# Fitting a two-helix minibinder to a KilA-N domain-containing protein

A surface that mixes oily side chains with charged ones poses a chemical problem: a binder has to cover the nonpolar parts without cutting polar groups off from water and leaving them unpaired. The site studied here, on a KilA-N domain-containing protein from Pasteurellaceae, is such a surface. Its helices and loops present leucines, methionines and aromatic rings alongside aspartates and glutamines. Every structure and binding outcome described here comes from computational prediction, and none has been measured.

Target sequence: MSNLTILNNSIRSYENLFSLNDLHVASGRKEKHRPNQFIRLETTQELIKEIQDEDLNAQICAFKTIRGTQGGTYACEELVLAYAMWISPKFHLIVLRAFLAMHRNEPKQLTLPLVSDELKQAMAKMVTYASQYANFQQAITGAQLEDQKRLVEFFFSSIPNGDSYLFVFNKNIQQDIQQASDLLHKLITQ

Starting binder: SDIEELEEVARRISEFLSANIRNAKRNYPENRRKIEEMRRRYPEFARLFDAALELLELFARAQ

Co-folded model of the target and the binder:
Amino acid sequence: MSNLTILNNSIRSYENLFSLNDLHVASGRKEKHRPNQFIRLETTQELIKEIQDEDLNAQICAFKTIRGTQGGTYACEELVLAYAMWISPKFHLIVLRAFLAMHRNEPKQLTLPLVSDELKQAMAKMVTYASQYANFQQAITGAQLEDQKRLVEFFFSSIPNGDSYLFVFNKNIQQDIQQASDLLHKLITQ
Amino acid sequence: SDIEELEEVARRISEFLSANIRNAKRNYPENRRKIEEMRRRYPEFARLFDAALELLELFARAQ
Repeated sequence: MSNLTILNNSIRSYENLFSLNDLHVASGRKEKHRPNQFIRLETTQELIKEIQDEDLNAQICAFKTIRGTQGGTYACEELVLAYAMWISPKFHLIVLRAFLAMHRNEPKQLTLPLVSDELKQAMAKMVTYASQYANFQQAITGAQLEDQKRLVEFFFSSIPNGDSYLFVFNKNIQQDIQQASDLLHKLITQ
Repeated sequence: SDIEELEEVARRISEFLSANIRNAKRNYPENRRKIEEMRRRYPEFARLFDAALELLELFARAQ
């Protein structure tokens, strides 16, 4: 059973084919991206032929046009991916990842962005401040002379009283920044 | 999930930064004076104290 959602748009299916018209809506419904313009392309027709030639029994239906209230152009996964690429590389990647999630039997809604703009901005600011702090902490706590130990005690008190410290030492801050940066990069580039 | 993991690590970083930012804002004149005095006393570490002053300014001006 195939159930595909792209950017909060449910993509109708018929006999393992997926609605290009619903993908057109999900992509922003620009006139230049209408499904019939994609289907008429010579490169698309060549791809259709290759898909159908792959099955020796000619059982593969690359696309089908349906009339009525559920009407539109329905296409196999290969044509869906080609259509998404024709629209943009970013839309192609979104649709590709949605198919991969669907096939793993763990339905996962892949929306872009998954992280709100407010959270992205807060994370970018937070990483900036924390990175400057962590670089300073590392510069002080590296290989050290005895005088530098006195400087560490001056800068980093473990007792958070106002007159007794300048900055709070955090032994995990480098690891936490790296984890946050890796996760943010992973989420943005999916 | 990766989003839940990001939110957890962001919370840890935010709590740490909030403590440092709050302290910098509250104690800015005194902490700046202490760093400047140490910079005069240990000129061989001037770059380190200049970095500390820069970080203090960053935290004191943080929103």

The binder has 63 residues, arranged as two helices joined by a loop, and all target residues discussed are numbered above 100. Each mutant is built on the current lead, meaning the best design so far, and is compared with it.

## Where the helices meet the target's phenylalanines and Leu166

The mutant A52K alters a helix 2 alanine that rests against the target's Phe136 and Phe155. Predicted affinity falls sharply, and no reliable bound arrangement emerges. The likely reason is that a space suited to a methyl group cannot house a long side chain, especially one whose charge would be stranded among aromatic rings.

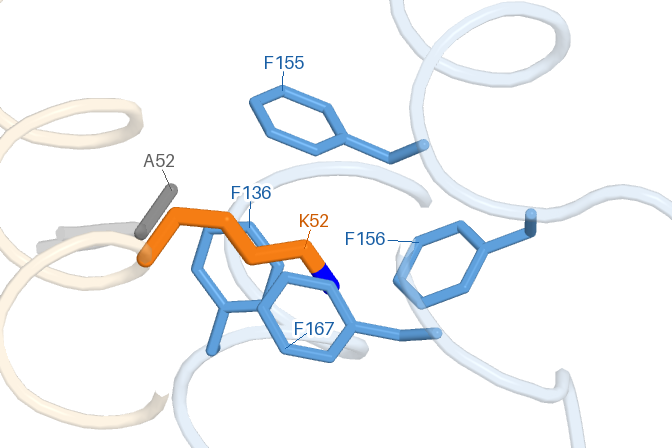
A52K, laid onto the earlier design's pose, with the old side chain in gray, the new one in orange and the target's Phe136, Phe155, Phe156 and Phe167 in blue. Here and below, any dashes link polar atoms that lie close in one sampled model; the text goes by what most predictions agree on, which may be fewer bonds.

N31I replaces a helix 1 asparagine that lies against the target's Leu166. The substitution is predicted to weaken binding. Ile31 keeps that contact and reaches Ile159, while the binder's Asn20 gains a hydrogen bond to the backbone of target Phe167. These gains do not explain the result, a reminder that more contact need not mean a better design.

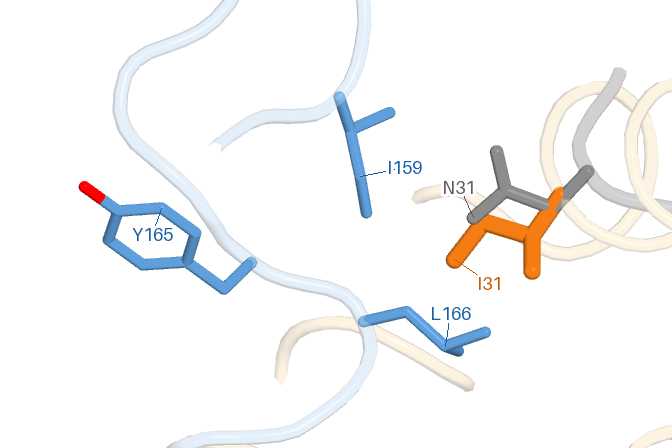
N31I beside target Ile159, Tyr165 and Leu166.

## The middle of helix 1 and its surroundings

In F16Q/N20D/N27A/F45M, the original Phe16 sits among the target's Tyr133, Val168, Asn170 and Ile173, and Asn20 touches Val168 and hydrogen-bonds to its backbone. Asn27 has no lasting partner, while Phe45 meets target Asp147 and Leu151. This mutant scores below the current lead, and its placement is uncertain. Losing the ring at 16 may matter, as may facing the target's backbone with an acid at 20, but the effects cannot be separated.

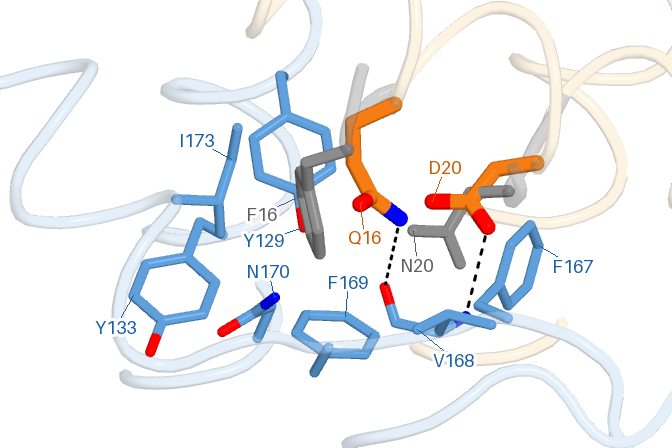
F16Q and N20D amid target residues including Tyr133, Val168, Asn170 and Ile173.

V9E/L17V/N31M/Q63Y changes Val9, which lies on the target's Asp176, Gln179 and Ala180, and Leu17, which covers Met126, Tyr129 and Ala130. It also changes Asn31, on target Leu166, and Gln63, which only grazes Lys125. Predicted affinity drops steeply, with no dependable model of the complex. Repulsion between Glu9 and target Asp176 is plausible, although any of the substitutions could contribute.

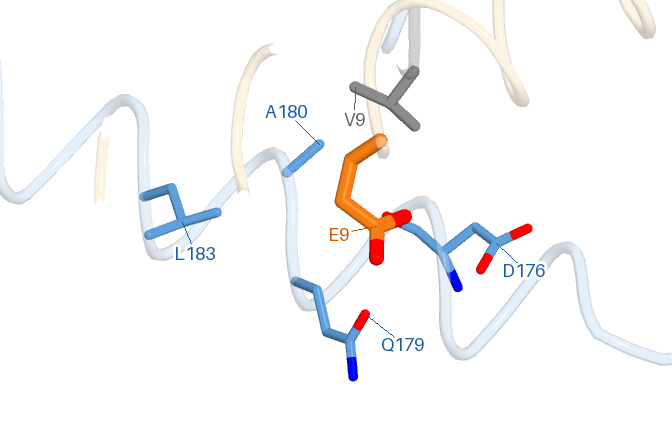
V9E with target Asp176, Gln179, Ala180 and Leu183.

L17D puts an acid in place of the leucine covering target Met126, Tyr129 and Ala130. Predicted affinity holds about level, and the starting design remains the current lead. Asp17 retains only Tyr129. Elsewhere, binder Ile21 meets that same ring and Leu6 reaches target Met123, while Glu5 loses its hydrogen bond to Gln179. Neighboring packing may compensate, so position 17 seems less demanding than its nonpolar surroundings suggest.

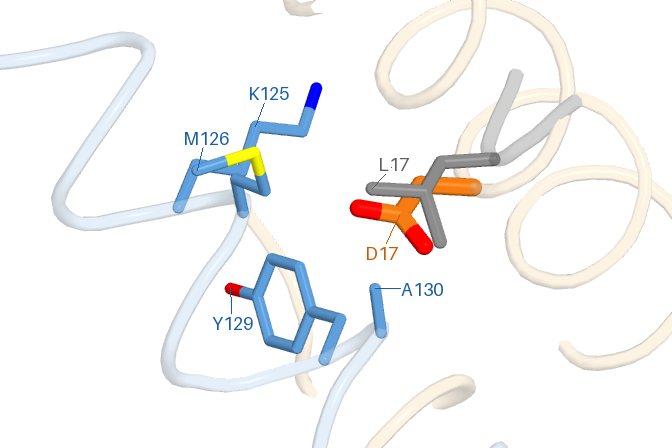
L17D near target Lys125, Met126, Tyr129 and Ala130.

I3V/F16W/N23D/A52L involves Ile3, on the target's Leu114 and Leu187, and Asn23, which touches Tyr165 and hydrogen-bonds to the backbone of Leu166. The other sites are Phe16, between target Tyr133 and Ile173, and Ala52, against Phe136 and Phe155. The combination is predicted to weaken binding greatly, and its position on the target is unresolved. Crowding at 52 would agree with A52K, but the larger ring at 16 and the acid at 23 are also suspects.

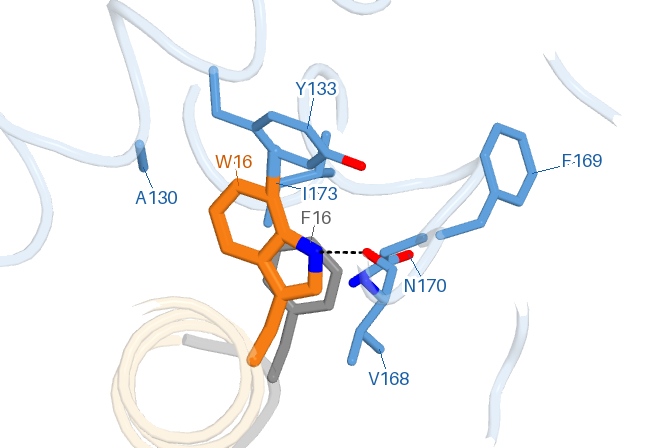
F16W among target residues including Tyr133, Val168, Asn170 and Ile173.

F16Y adds a hydroxyl to the ring that contacts target Tyr133, Val168, Asn170 and Ile173. It scores about even with the current lead and is not retained. Tyr16 keeps Asn170 and Ile173 and forms a hydrogen bond to Asp176, but leaves Tyr133 and Val168. Binder Leu6 and Ala10 also lose some packing, while Tyr42 gains some. The new bond appears to offset the losses and no more.

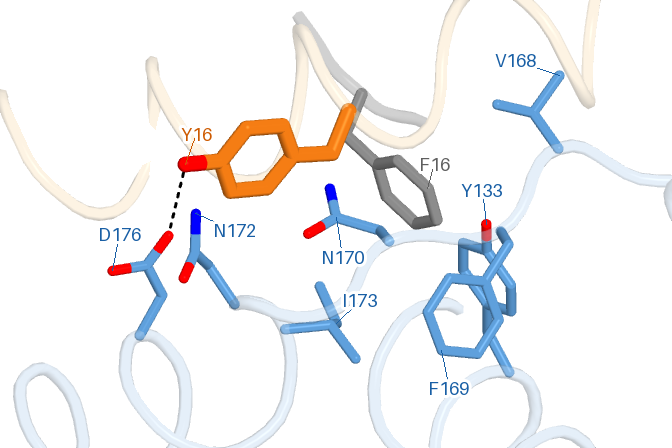
F16Y with target residues including Tyr133, Asn170, Ile173 and Asp176.

Across on helix 2, L58M changes a leucine touching the target's Tyr129 and Gln132. Predicted binding is essentially unchanged, so the current lead stands. Met58 keeps only Tyr129, and binder Ala62 slips off that ring. Either nonpolar side chain seems adequate here.

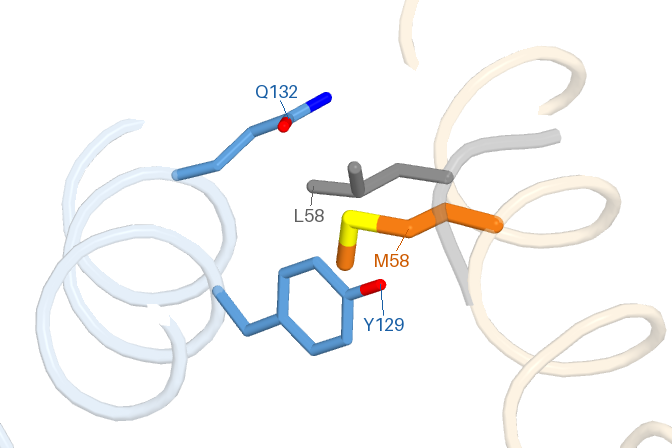
L58M next to target Tyr129 and Gln132.

S14E replaces a serine lying against the target's Met126. Predicted affinity neither rises nor falls appreciably, and the substitution is set aside. Glu14 still touches Met126, and binder Leu6 picks up Met123. The glutamate can probably keep its charged tip in water.

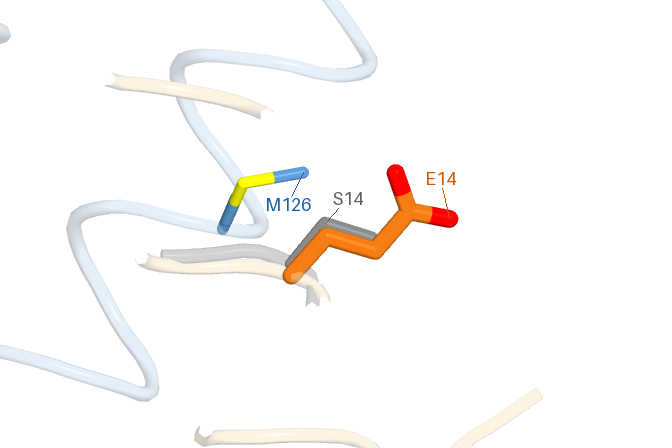
S14E alongside target Met126.

## The loops and the helix 1 contacts

F45R changes the binder's loop phenylalanine, which contacts the target's Asp147 and Leu151. The substitution is predicted to strengthen binding, and this mutant becomes the current lead. Arg45 forms a salt bridge with Asp147. Binder Tyr42 now packs against Arg150 and Leu6 against Met123, although Phe49 loses Leu151 and Glu5 its hydrogen bond to Gln179. A positive side chain is probably a better neighbor for the aspartate than a nonpolar ring, which offers the carboxylate little in exchange for water.

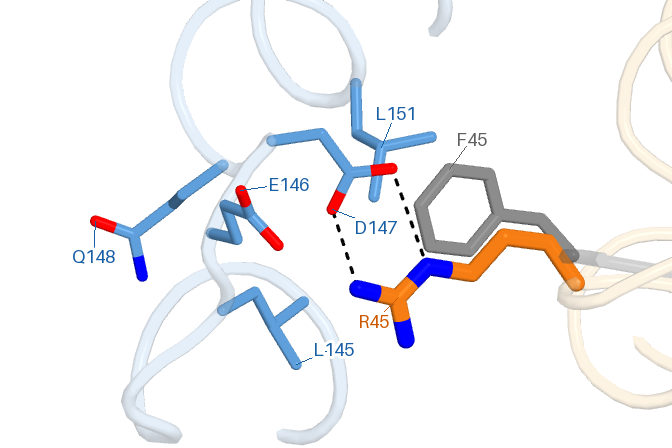
F45R beside target Leu145, Glu146, Asp147, Gln148 and Leu151.

In L6Y/E7D/K34Y/L48M, Leu6 starts out on the target's Met123, Ala180 and Leu183, and Glu7 skims Leu119. Lys34 lies on target Phe154 and hydrogen-bonds to Ser164, while Leu48 contacts Phe136, Ile140 and Leu151. The mutant scores far below the current lead and yields no trustworthy binding geometry. Bulky rings at 6 or 34 could disturb the fit, but this combination cannot show which substitution is responsible.

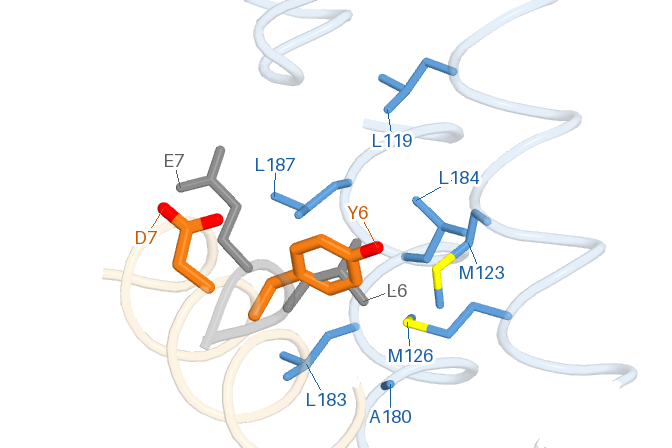
L6Y and E7D with target residues including Leu119, Met123, Ala180 and Leu183.

N27D puts a charge on a residue that hardly reaches the target's Ser164. Predicted affinity stays much the same, and Asn27 is kept. Asp27 hydrogen-bonds to Ser164, but binder Asn23 loses its bond to the backbone of Leu166, so the two changes may simply cancel.

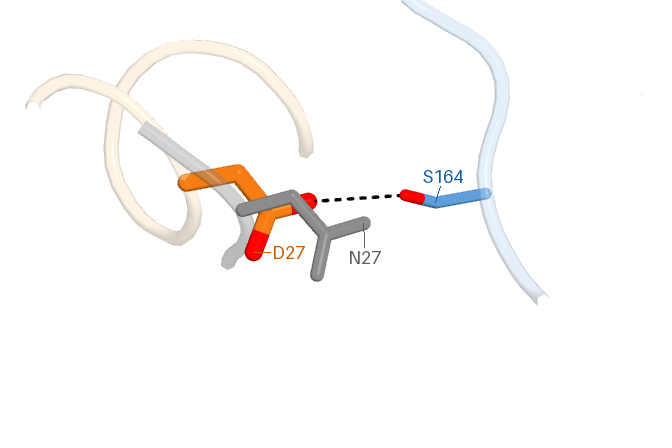
N27D near target Ser164.

N23L replaces an asparagine that, in the current lead, rests on target Tyr165 and hydrogen-bonds to the backbones of Tyr165 and Leu166. Predicted affinity rises, and Leu23 is carried forward with Arg45. The leucine packs against Tyr165, Leu166 and Phe167. Covering this nonpolar stretch of loop is apparently worth more than the lost hydrogen bonds, which water can also supply.

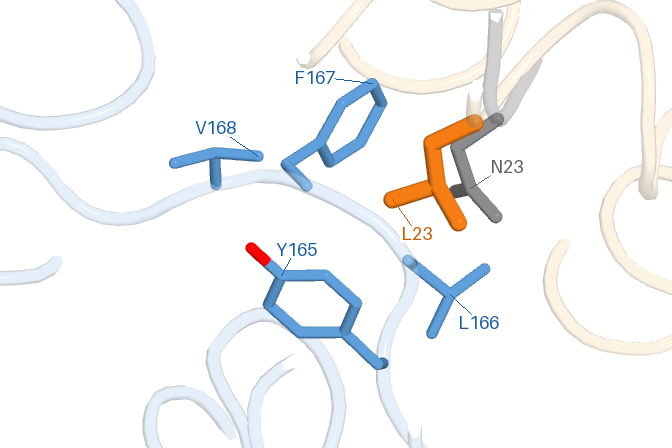
N23L against target Tyr165, Leu166, Phe167 and Val168.

K34F swaps a lysine lying along the target's Phe154 for an aromatic residue. It is predicted to weaken binding substantially. Phe34 touches Phe154 and Leu166, but other pairs come apart: binder Ile35 from Phe154, Phe16 from Val168, and Tyr42 from Arg150. A rigid ring may displace its neighbors where a flexible lysine accommodates them, which would also fit the earlier mutant containing K34Y.

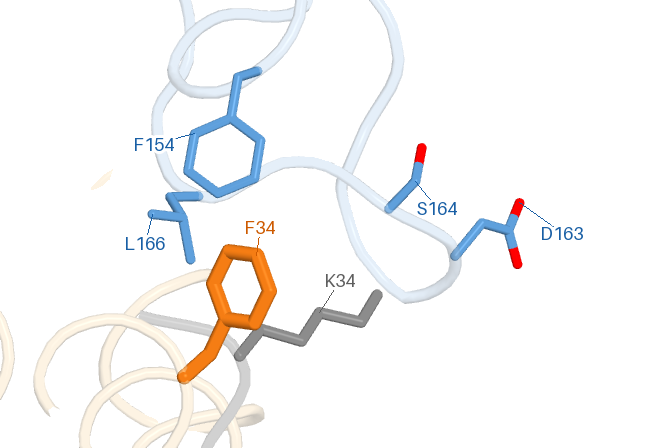
K34F with target Phe154, Asp163, Ser164 and Leu166.

## The length of the two-helix face

I13L/A19E/L48I/L58M spans both helices. Ile13 contacts the target's Met126, Asp176 and Ile177, and Ala19 just brushes Val168. Leu48 meets target Phe136, Ile140 and Leu151, and Leu58 rests on Tyr129. The mutant scores above the current lead and takes its place, with all four substitutions retained.

Leu13 now touches only Asp176, Glu19 lies against Val168, Ile48 contacts Ile140 and Phe155, and Met58 reaches both Tyr129 and Gln132. Binder Phe49 regains Leu151, although Leu6, Leu17 and Leu23 each give up some packing and Glu44 approaches the like-charged target Asp147. Helix 2 may be better seated, but no single substitution can be credited, and L58M alone made little difference in the starting design.

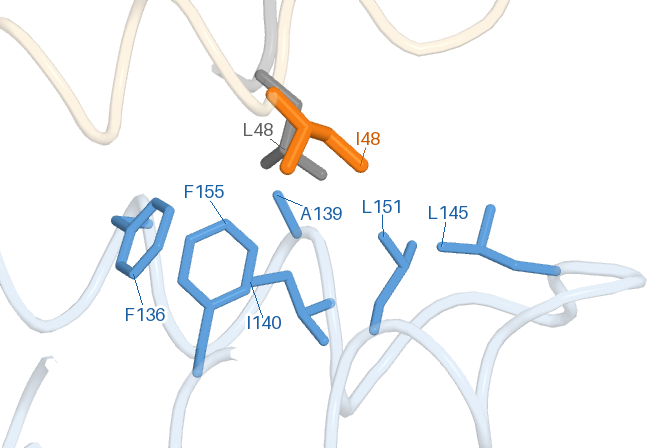
L48I among target residues including Phe136, Ile140, Leu151 and Phe155.

L6G/A10G/S14K/A62M alters Leu6, on the target's Met123, Leu183 and Leu187, and Ala10, also on Met123. Ser14 now only grazes target Met126, and Ala62 touches Tyr129. Predicted affinity is roughly unchanged, and the current lead stays. The glycines and Lys14 make only glancing contact, and binder Asp2 loses its salt bridge to Lys186. Met62 stays on Tyr129, while Leu13 gains Met126. The start of helix 1 may contribute less than its packing suggests, unless the other changes mask a cost.

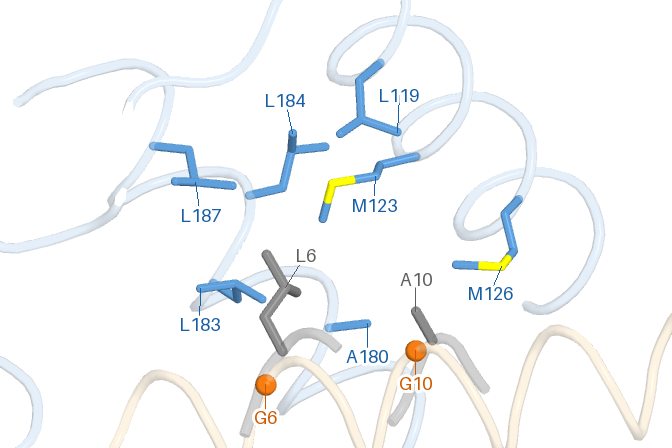
L6G and A10G facing target residues including Met123, Met126, Leu183 and Leu187.

R12G removes an arginine that forms a salt bridge with the target's Asp176 and a hydrogen bond with Gln179. Predicted affinity falls. Gly12 has no steady partner, and a new contact between binder Leu13 and target Met126 does not make up for it. The lost polar interactions are the likely cause, perhaps compounded by glycine's tendency to loosen a helix.

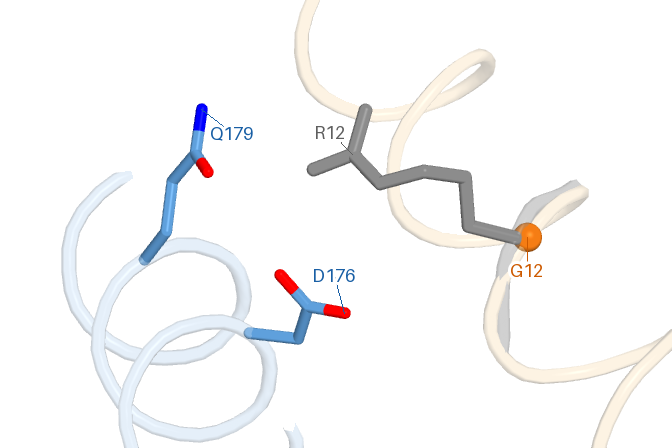
R12G opposite target Asp176 and Gln179.

In D2Q/F16R/E19D/L56E, the original Asp2 pairs with the target's Lys186 and touches Leu183 and Leu187. Phe16 contacts target Tyr133, Val168, Asn170 and Ile173, Glu19 rests on Val168, and Leu56 skims Phe167. The mutant scores below the current lead. Arg16 keeps Ile173, forms a salt bridge with Asp176 and makes hydrogen bonds with Asn170 and Lys171, but leaves Tyr133 and Val168. Gln2 trades its predecessor's salt bridge for a hydrogen bond to Gln190, while Asp19 and Glu56 keep similar contacts. The new polar bonds may not repay the lost aromatic packing, though that remains an inference from a combined mutant.

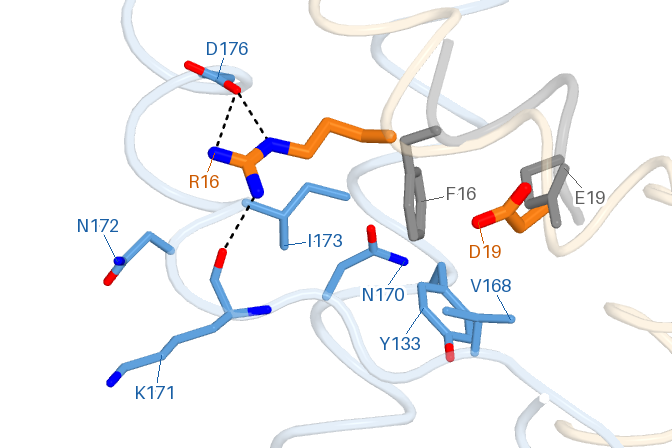
F16R and E19D with target residues including Tyr133, Val168, Asn170, Lys171 and Asp176.

## The complete interface

The best design carries I13L/A19E/N23L/F45R/L48I/L58M. It scores far above the starting binder, and its interface is predicted with confidence.

Final binder: SDIEELEEVARRLSEFLSENIRLAKRNYPENRRKIEEMRRRYPERARIFDAALELLEMFARAQ

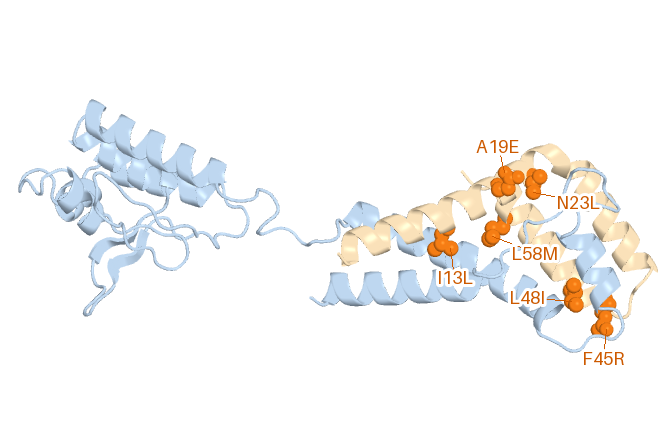
The whole final complex, with the target in pale blue, the binder in pale orange and side chains that differ from the start as orange spheres.

The predictions favor a close-fitting nonpolar core with positive side chains placed at the target's aspartates. In helix 2, binder Ile48, Phe49, Ala52, Leu55 and Phe59 cover the surface around target Tyr133, Phe136, Phe154, Phe155 and Phe167. Of these, position 52 shows signs of needing a small, uncharged side chain. Helix 1 adds a phenylalanine or tyrosine at 16 beside target Ile173, and a leucine at 23 on Tyr165. Arginines at 12 and 45 pair with target Asp176 and Asp147, and single substitutions support both.

Positions 14, 17, 27 and 58 tolerate the single substitutions tried, without predicted gain. The predictions argue against lysine at 52, an aromatic ring at 34, isoleucine at 31 and glycine at 12, and more tentatively against giving up the ring at 16. Extra nonpolar bulk is not favored for its own sake: on this target, a side chain seems most useful when it matches its partner's chemistry and leaves its neighbors' packing intact.